# Nanobody side chains against a DUF3861 protein

The chemical problem at this site was to cover greasy, mostly helical surface while accommodating the charges scattered around it. Burying nonpolar side chains is generally favorable, but burying a charge without a partner is costly. The target was a DUF3861 domain-containing protein from Alphaproteobacteria, possibly a single domain of it. The structures and outcomes described here were all computed, not measured.

Target sequence: MAHTYRVTVERLEGGVPSAADEALVFQTTNHDDLFKILSAVRQKQLLAEDETAEFTIGLKLFAEVLMRHRADPPFKELFPHIGSFMKSLKR

Starting nanobody: QVQLQESGGGLVQAGGSLRLSCAASGNIEGIMYMGWYRQAPGKEREFVAGIIDEYTSYADSVKGRFTISRDNAKNTVYLQMNSLKPEDTAVYYCAAIKSEWWDEYWGQGTQVTVSS

The predicted pose of the binder on its target:
């Protein structure tokens, strides 16, 4: 069963949302519980704490889209390398 | 511990059709992707078609001739192969990928032979 998320990206200026730019807001569906994956990545201790969320969210959002387009350039050529990376990361 | 069982292969004349099935059983929770691959003698295994939810993808060599579909209630994926050519002769493998870490599971394969 897929999980649906809202993603908000806000430019910060001086630690507060920029008045000059609207936030990017979009919904996405992922086959994973991203918070469970975040916990799993954190437990592997491969990254600094502040990098763990950045890496995990980036990875899983990218991977979901990549899988949908795995047969099409330019994604096709990347797919097997991401697959190998995922296997390495599971350890 | 996902088992994939292909069926529906066989011998068919060029221009004919076959429908392959792949049933998944065992620990099937988390399967996000199912697909078909093929390997002809002396060649590397190549992608044929894949499905994730309602999204399908096809190798250029089979677009317009092959159709992948899924029956979620039966955990079964199908490959309808029309307008078959001798070049489609291969062992066809079913594959499944789980979402969390992209673990791959493969069937034993089913032979498809297309005669002139």

Numbering runs sequentially along each chain, not by an antibody scheme. All swaps were in the binder. Each candidate was built on and compared with the reference, the best design up to that point.

## 1. W101F

W101F, in CDR3, weakened predicted binding. The tryptophan had reached target A40, K44, L89 and K90, whereas phenylalanine kept only L89 and K90. The smaller ring probably could not span this patch of nonpolar side chains and lysine stems. The starting design remained the reference.

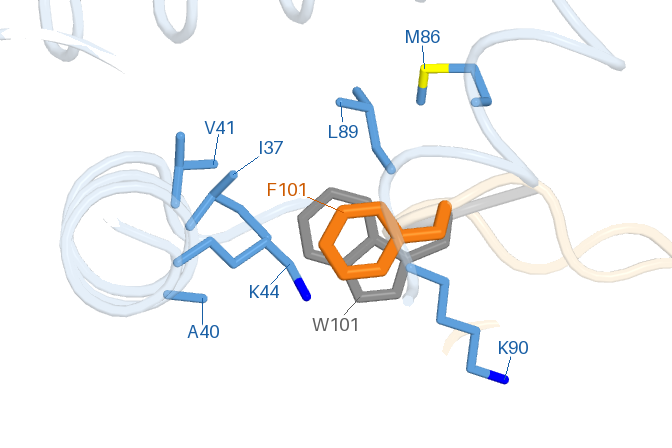
W101F near target A40, K44, L89 and K90, with the old side chain gray, the new one orange and target residues blue. The close-ups each come from a single predicted structure, whose polar contacts are dashed; only those that persist from model to model count as bonds in the text.

## 2. D103Y

The CDR3 swap D103Y was predicted to destabilize the complex. Tyrosine still lay against target K90 but gave up the aspartate's salt bridge to it, suggesting that charge pairing mattered more here than bulk. The swap was dropped.

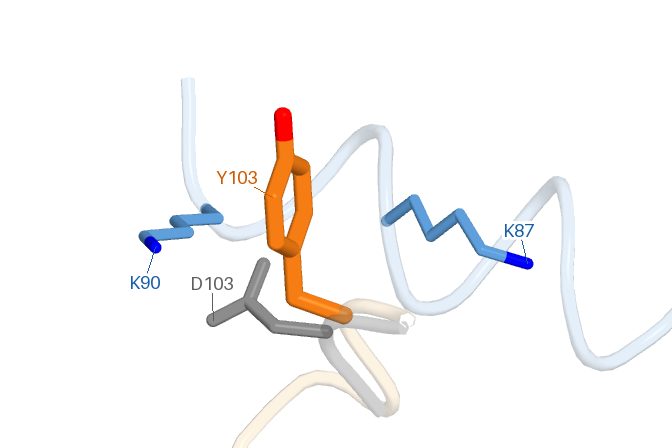
D103Y beside target K87 and K90.

## 3. Y33F

With Y33F in CDR1, predicted binding was essentially unchanged. The ring stayed against target M67 and R70, while the hydrogen bond to R70 went with the hydroxyl. That bond apparently contributed little, and the reference stood.

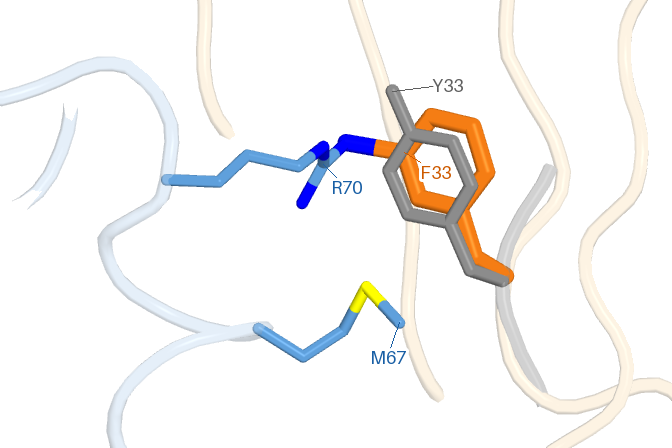
Y33F with target M67 and R70.

## 4. Y33D/W101D

Y33D/W101D gave weaker predicted binding and was discarded. Both aspartates formed salt bridges, binder D33 with target R70 and binder D101 with target K90. Position 101, however, lost target A40, K44 and L89. The new charge pairs may not have repaid that lost coverage, though neither swap was tested alone.

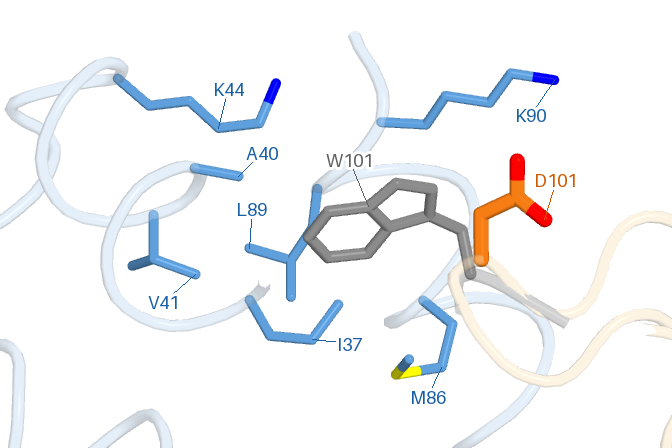
W101D among target A40, K44, L89 and K90.

## 5. M32D

M32D, in CDR1, made little difference to predicted binding. Aspartate retained the methionine's contact with target H31 but not with M67, so this part of the M67 coverage seemed dispensable. The reference kept its methionine.

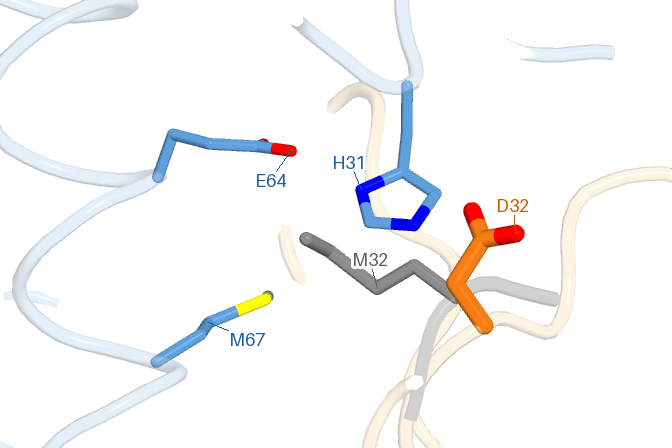
M32D near target H31, E64 and M67.

## 6. D53E/Y58S/S99E

Predicted binding stayed about level with D53E/Y58S/S99E. In CDR2, E53 preserved the hydrogen bond to target H31 without sitting close to the like-charged target E64, and S58 only grazed target A71. In CDR3, E99 lost the serine's hydrogen bonds to target D32 and K60, while neighboring E100 gained a salt bridge to target K36. Gains and losses may have cancelled, and nothing was kept.

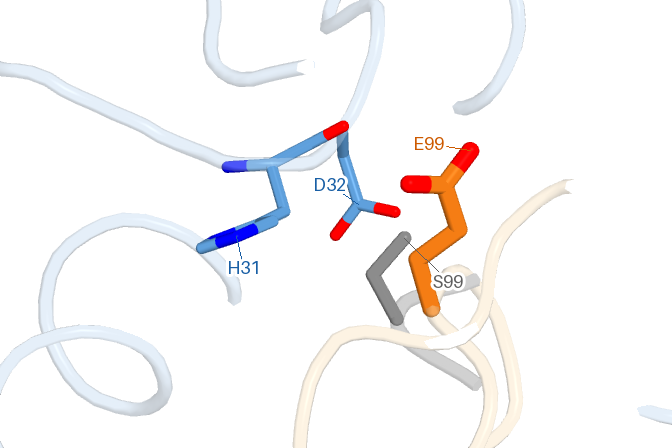
S99E beside target H31 and D32.

## 7. Y55N/Y58E

The CDR2 pair Y55N/Y58E left predicted binding much as it was. Asparagine gave up the tyrosine's contact with target R68, and position 58 had no lasting contact before or after. Neither tyrosine looked essential, but the reference did not change.

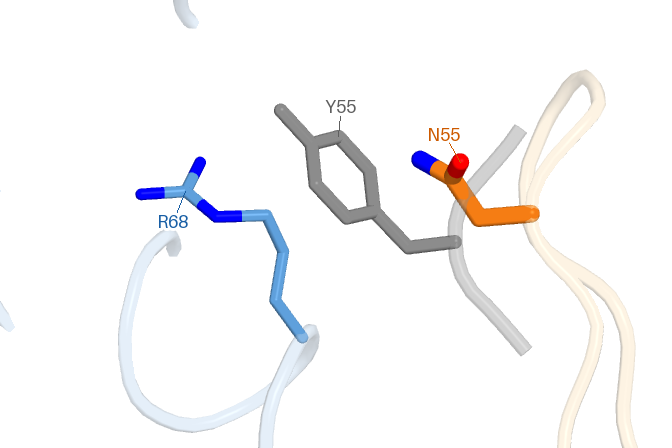
Y55N near target R68.

## 8. M32I/D103N

M32I/D103N was predicted to destabilize the complex and was set aside. Isoleucine touched target H31 but no longer M67. Asparagine, similar in shape to aspartate but neutral, lost the salt bridge and only brushed target K90. Since M32D had lost the same M67 contact harmlessly, the missing charge was the likelier cause, in agreement with D103Y.

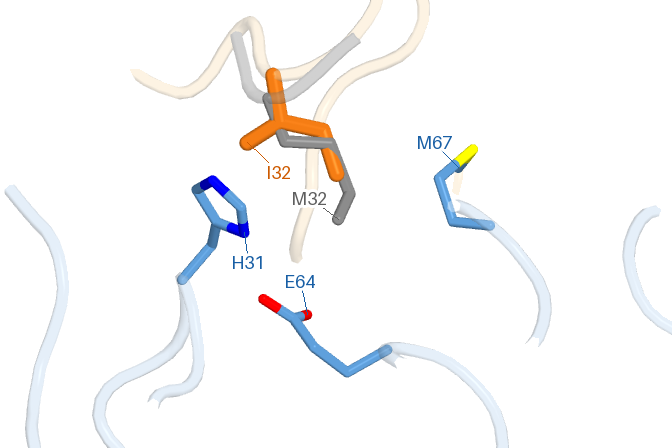
M32I with target H31, E64 and M67.

## 9. S57N

S57N, in CDR2, strengthened predicted binding. Serine had hardly reached target A71; asparagine settled against it and hydrogen-bonded to the backbone of target R68, while binder F47 lost its A71 contact. The longer amide plausibly suited the exposed backbone where the target helix gives way to a loop. This candidate became the reference.

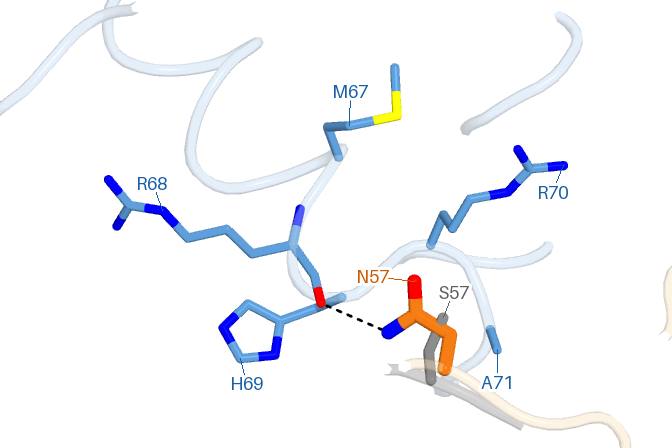
S57N alongside target M67, R68, H69, R70 and A71.

## 10. Y55E/E100W/W102Y

Predicted binding was far weaker with Y55E/E100W/W102Y. Binder E55 scarcely met target R68, and W100 leaned on target K36 and I37 but lost the backbone hydrogen bond to target D32. Binder W102 had filled a hydrophobic pocket between helices, formed by target A63, L66, M67, F79, I82, G83 and M86. Tyrosine kept only A63, M67 and M86, adding a hydrogen bond to target K60. Either CDR3 swap could have been costly, and all three were discarded.

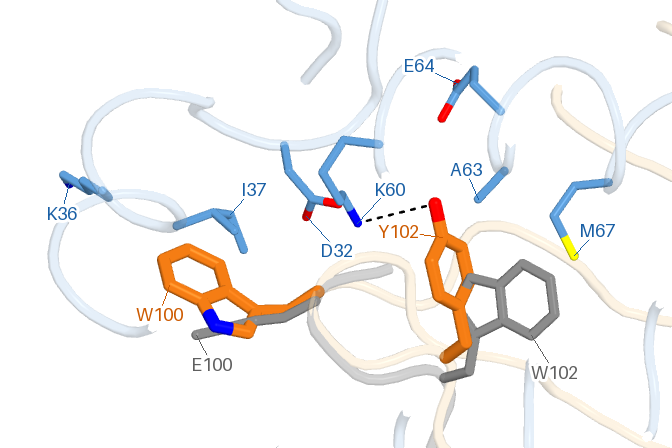
W102Y and E100W near target D32, K36, I37, K60, A63 and M67.

## 11. E100L

E100L alone was predicted to destabilize the complex severely. Leucine preserved the contact with target I37 and the backbone hydrogen bond to K60, but the backbone bond to target D32 disappeared, as it had with tryptophan. Glutamate may have helped position the loop between target K36 and K60, although the contacts did not fully explain so large an effect. E100 stayed.

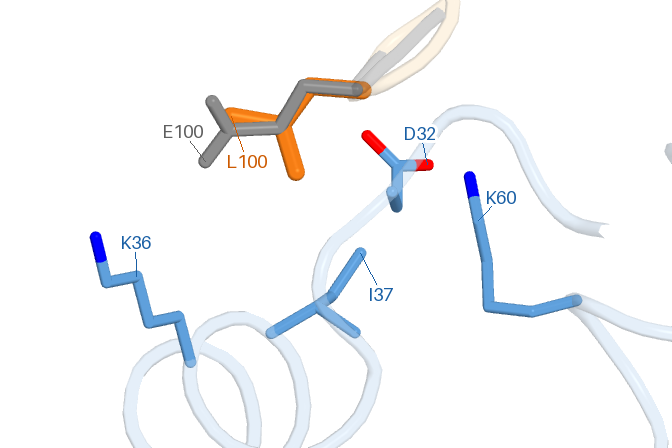
E100L among target D32, K36, I37 and K60.

## 12. Y55D/I97V/S99A

Y55D/I97V/S99A made predicted binding much weaker. Binder D55 left target R68, V97 in CDR3 still touched target M67, and A99 lost the serine's hydrogen bond to target D32. These modest changes did not account for the size of the drop or single out a swap. The reference was retained.

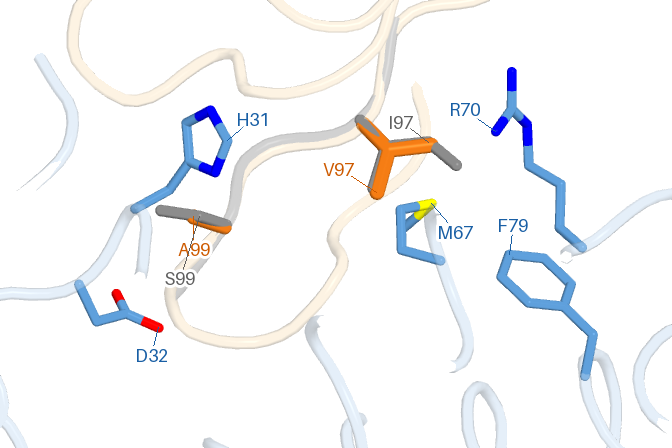
S99A and I97V with target H31, D32, M67, R70 and F79.

## 13. Y33Q/Y58W/I97F

For Y33Q/Y58W/I97F, predicted binding was about the same. Glutamine traded the tyrosine's packing against target R70 for a hydrogen bond, while phenylalanine at 97 covered both target M67 and R70. Binder W58 remained at the fringe, near target A71. The area appeared to tolerate rearrangement, but the swaps were not carried forward.

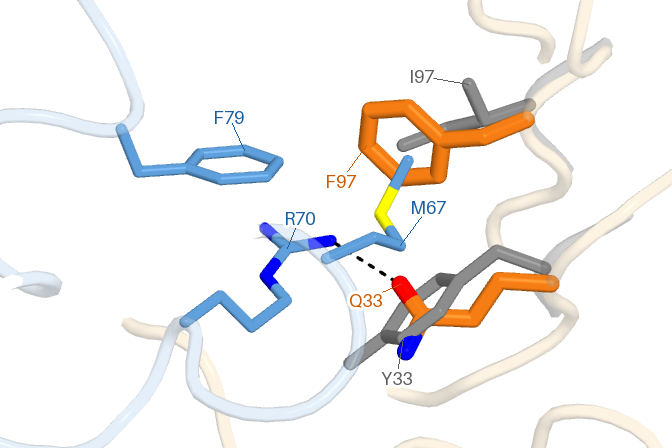
Y33Q and I97F near target M67, R70 and F79.

## 14. I97F/S99V/W102Y

I97F/S99V/W102Y weakened predicted binding and was dropped. Position 97 shifted from target M67 to F79, and valine at 99 lost the serine's hydrogen bonds. Binder Y102 again bonded to target K60 while missing F79 and G83. An incompletely filled pocket was a plausible cause, though the swap was not isolated.

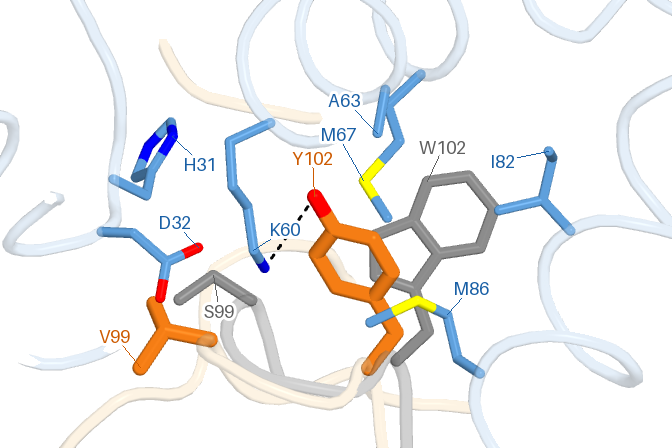
W102Y and S99V with target H31, D32, K60, A63, M67, I82 and M86.

## 15. E29F/I52M/S99A

E29F/I52M/S99A was predicted to stabilize the complex, and all three swaps entered the reference. Position 29 in CDR1 had no persistent contact either way. Methionine at 52 in CDR2 met target H31, M67 and R68, as isoleucine had. Binder A99 stayed against target H31 without the serine's hydrogen bonds, and W101 gained target I37. The flexible methionine may have fitted better, but the contacts did not settle the credit. S99A evidently did not always bring the drop seen in candidate 12.

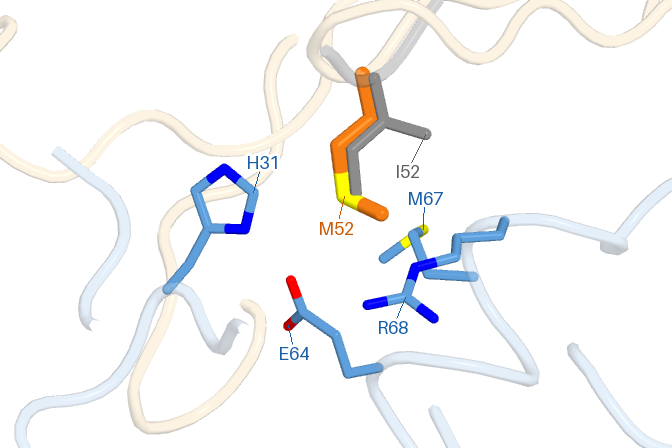
I52M beside target H31, E64, M67 and R68.

## 16. N57E/W101I/W102L

With N57E/W101I/W102L, predicted binding was far weaker. The complex could not be modelled reliably, so no new contacts could be assigned. Removing both large rings, together with the amide that had bonded to the backbone of target R68, probably left too little to anchor the binder. The reference stood.

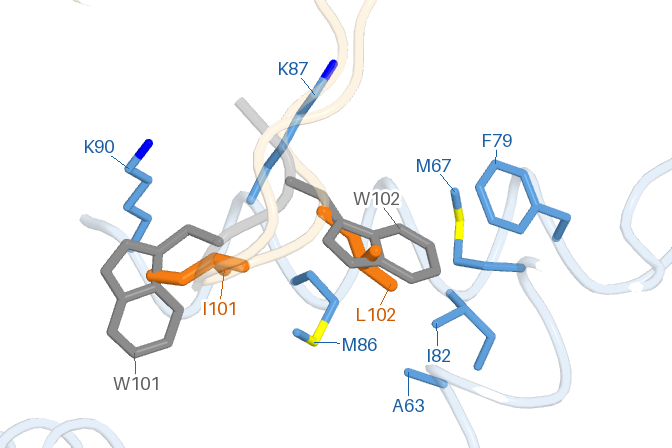
W102L and W101I, drawn with target A63, M67, F79, I82, M86 and K90.

## 17. D53I/I97S

D53I/I97S was predicted to destabilize the complex. Isoleucine at 53 removed the like-charge approach to target E64, but also the hydrogen bond to H31. Serine at 97 kept target M67 and bonded to R70, while binder N57 exchanged its backbone bond with target R68 for a bond to D72. The lost hydrogen bonds may have outweighed the new ones. Neither swap was kept.

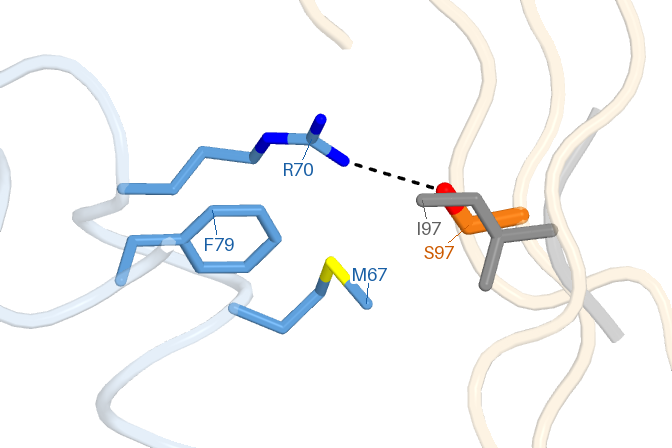
I97S near target M67, R70 and F79.

## 18. Y33E/E104D

Y33E/E104D gave stronger predicted binding and became the reference. Glutamate at 33 kept the tyrosine's contacts with target M67 and R70 and added a salt bridge to R70, while D104 in CDR3 only skimmed target K87. Binder N57 also gained backbone hydrogen bonds to target M67 and R70. Charge pairing without loss of packing was the likeliest explanation, though the two swaps were not separated.

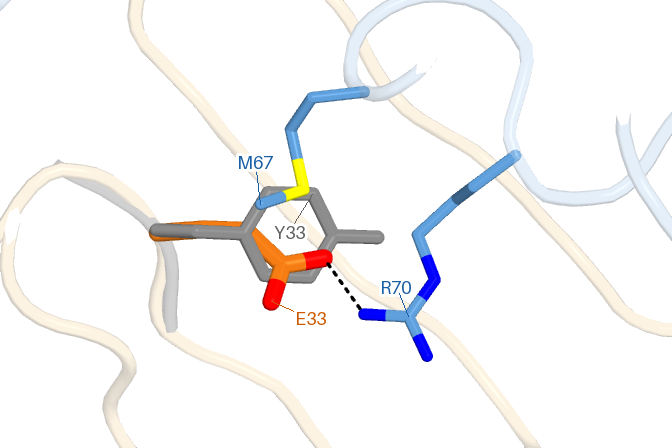
Y33E with target M67 and R70.

## The resulting design and what the target favors

The best design overall was candidate 18, carrying E29F/Y33E/I52M/S57N/S99A/E104D. Its predicted binding was far stronger than the starting nanobody's, and its interface was modelled with confidence.

Final nanobody: QVQLQESGGGLVQAGGSLRLSCAASGNIFGIMEMGWYRQAPGKEREFVAGIMDEYTNYADSVKGRFTISRDNAKNTVYLQMNSLKPEDTAVYYCAAIKAEWWDDYWGQGTQVTVSS

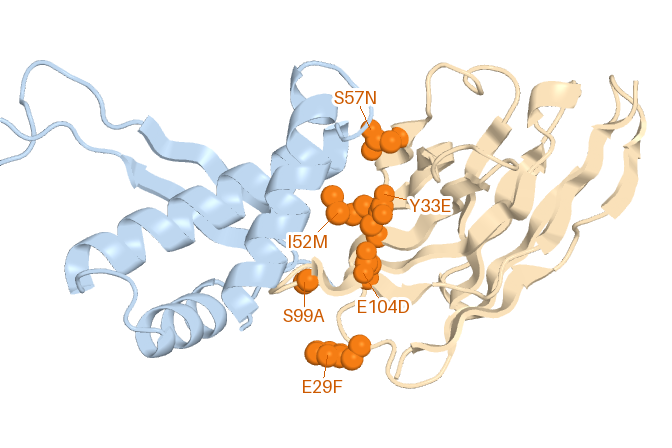
The final complex, with the target pale blue, the binder pale orange and side chains that differ from the start as orange spheres.

The predictions favored a CDR3 core of two tryptophans flanked by acids. Binder W101 spanned target A40, K44, L89 and K90, and W102 filled the pocket around target M67, F79, I82 and M86. Binder E100 bonded through its backbone to target D32 and K60 and, in the final design, paired with K36. Binder D103 paired with target K90. Single swaps supported the choices at 100, 101 and 103; the case for W102 rested on combinations.

Around target M67 to A71, the predictions favored asparagine at binder position 57 to engage the backbone and, less certainly, glutamate at 33 to pair with R70. Methionine at 52 and alanine at 99 were reasonable choices without individual proof, while positions 32 and 58 looked permissive.

The predictions argued against shrinking either tryptophan, putting a hydrophobic side chain at 100 or neutralizing 103. Both candidates with an acid at 55 also had much weaker predicted binding despite the nearby target R68, although other swaps accompanied it. Added charge looked most useful where it preserved the existing packing.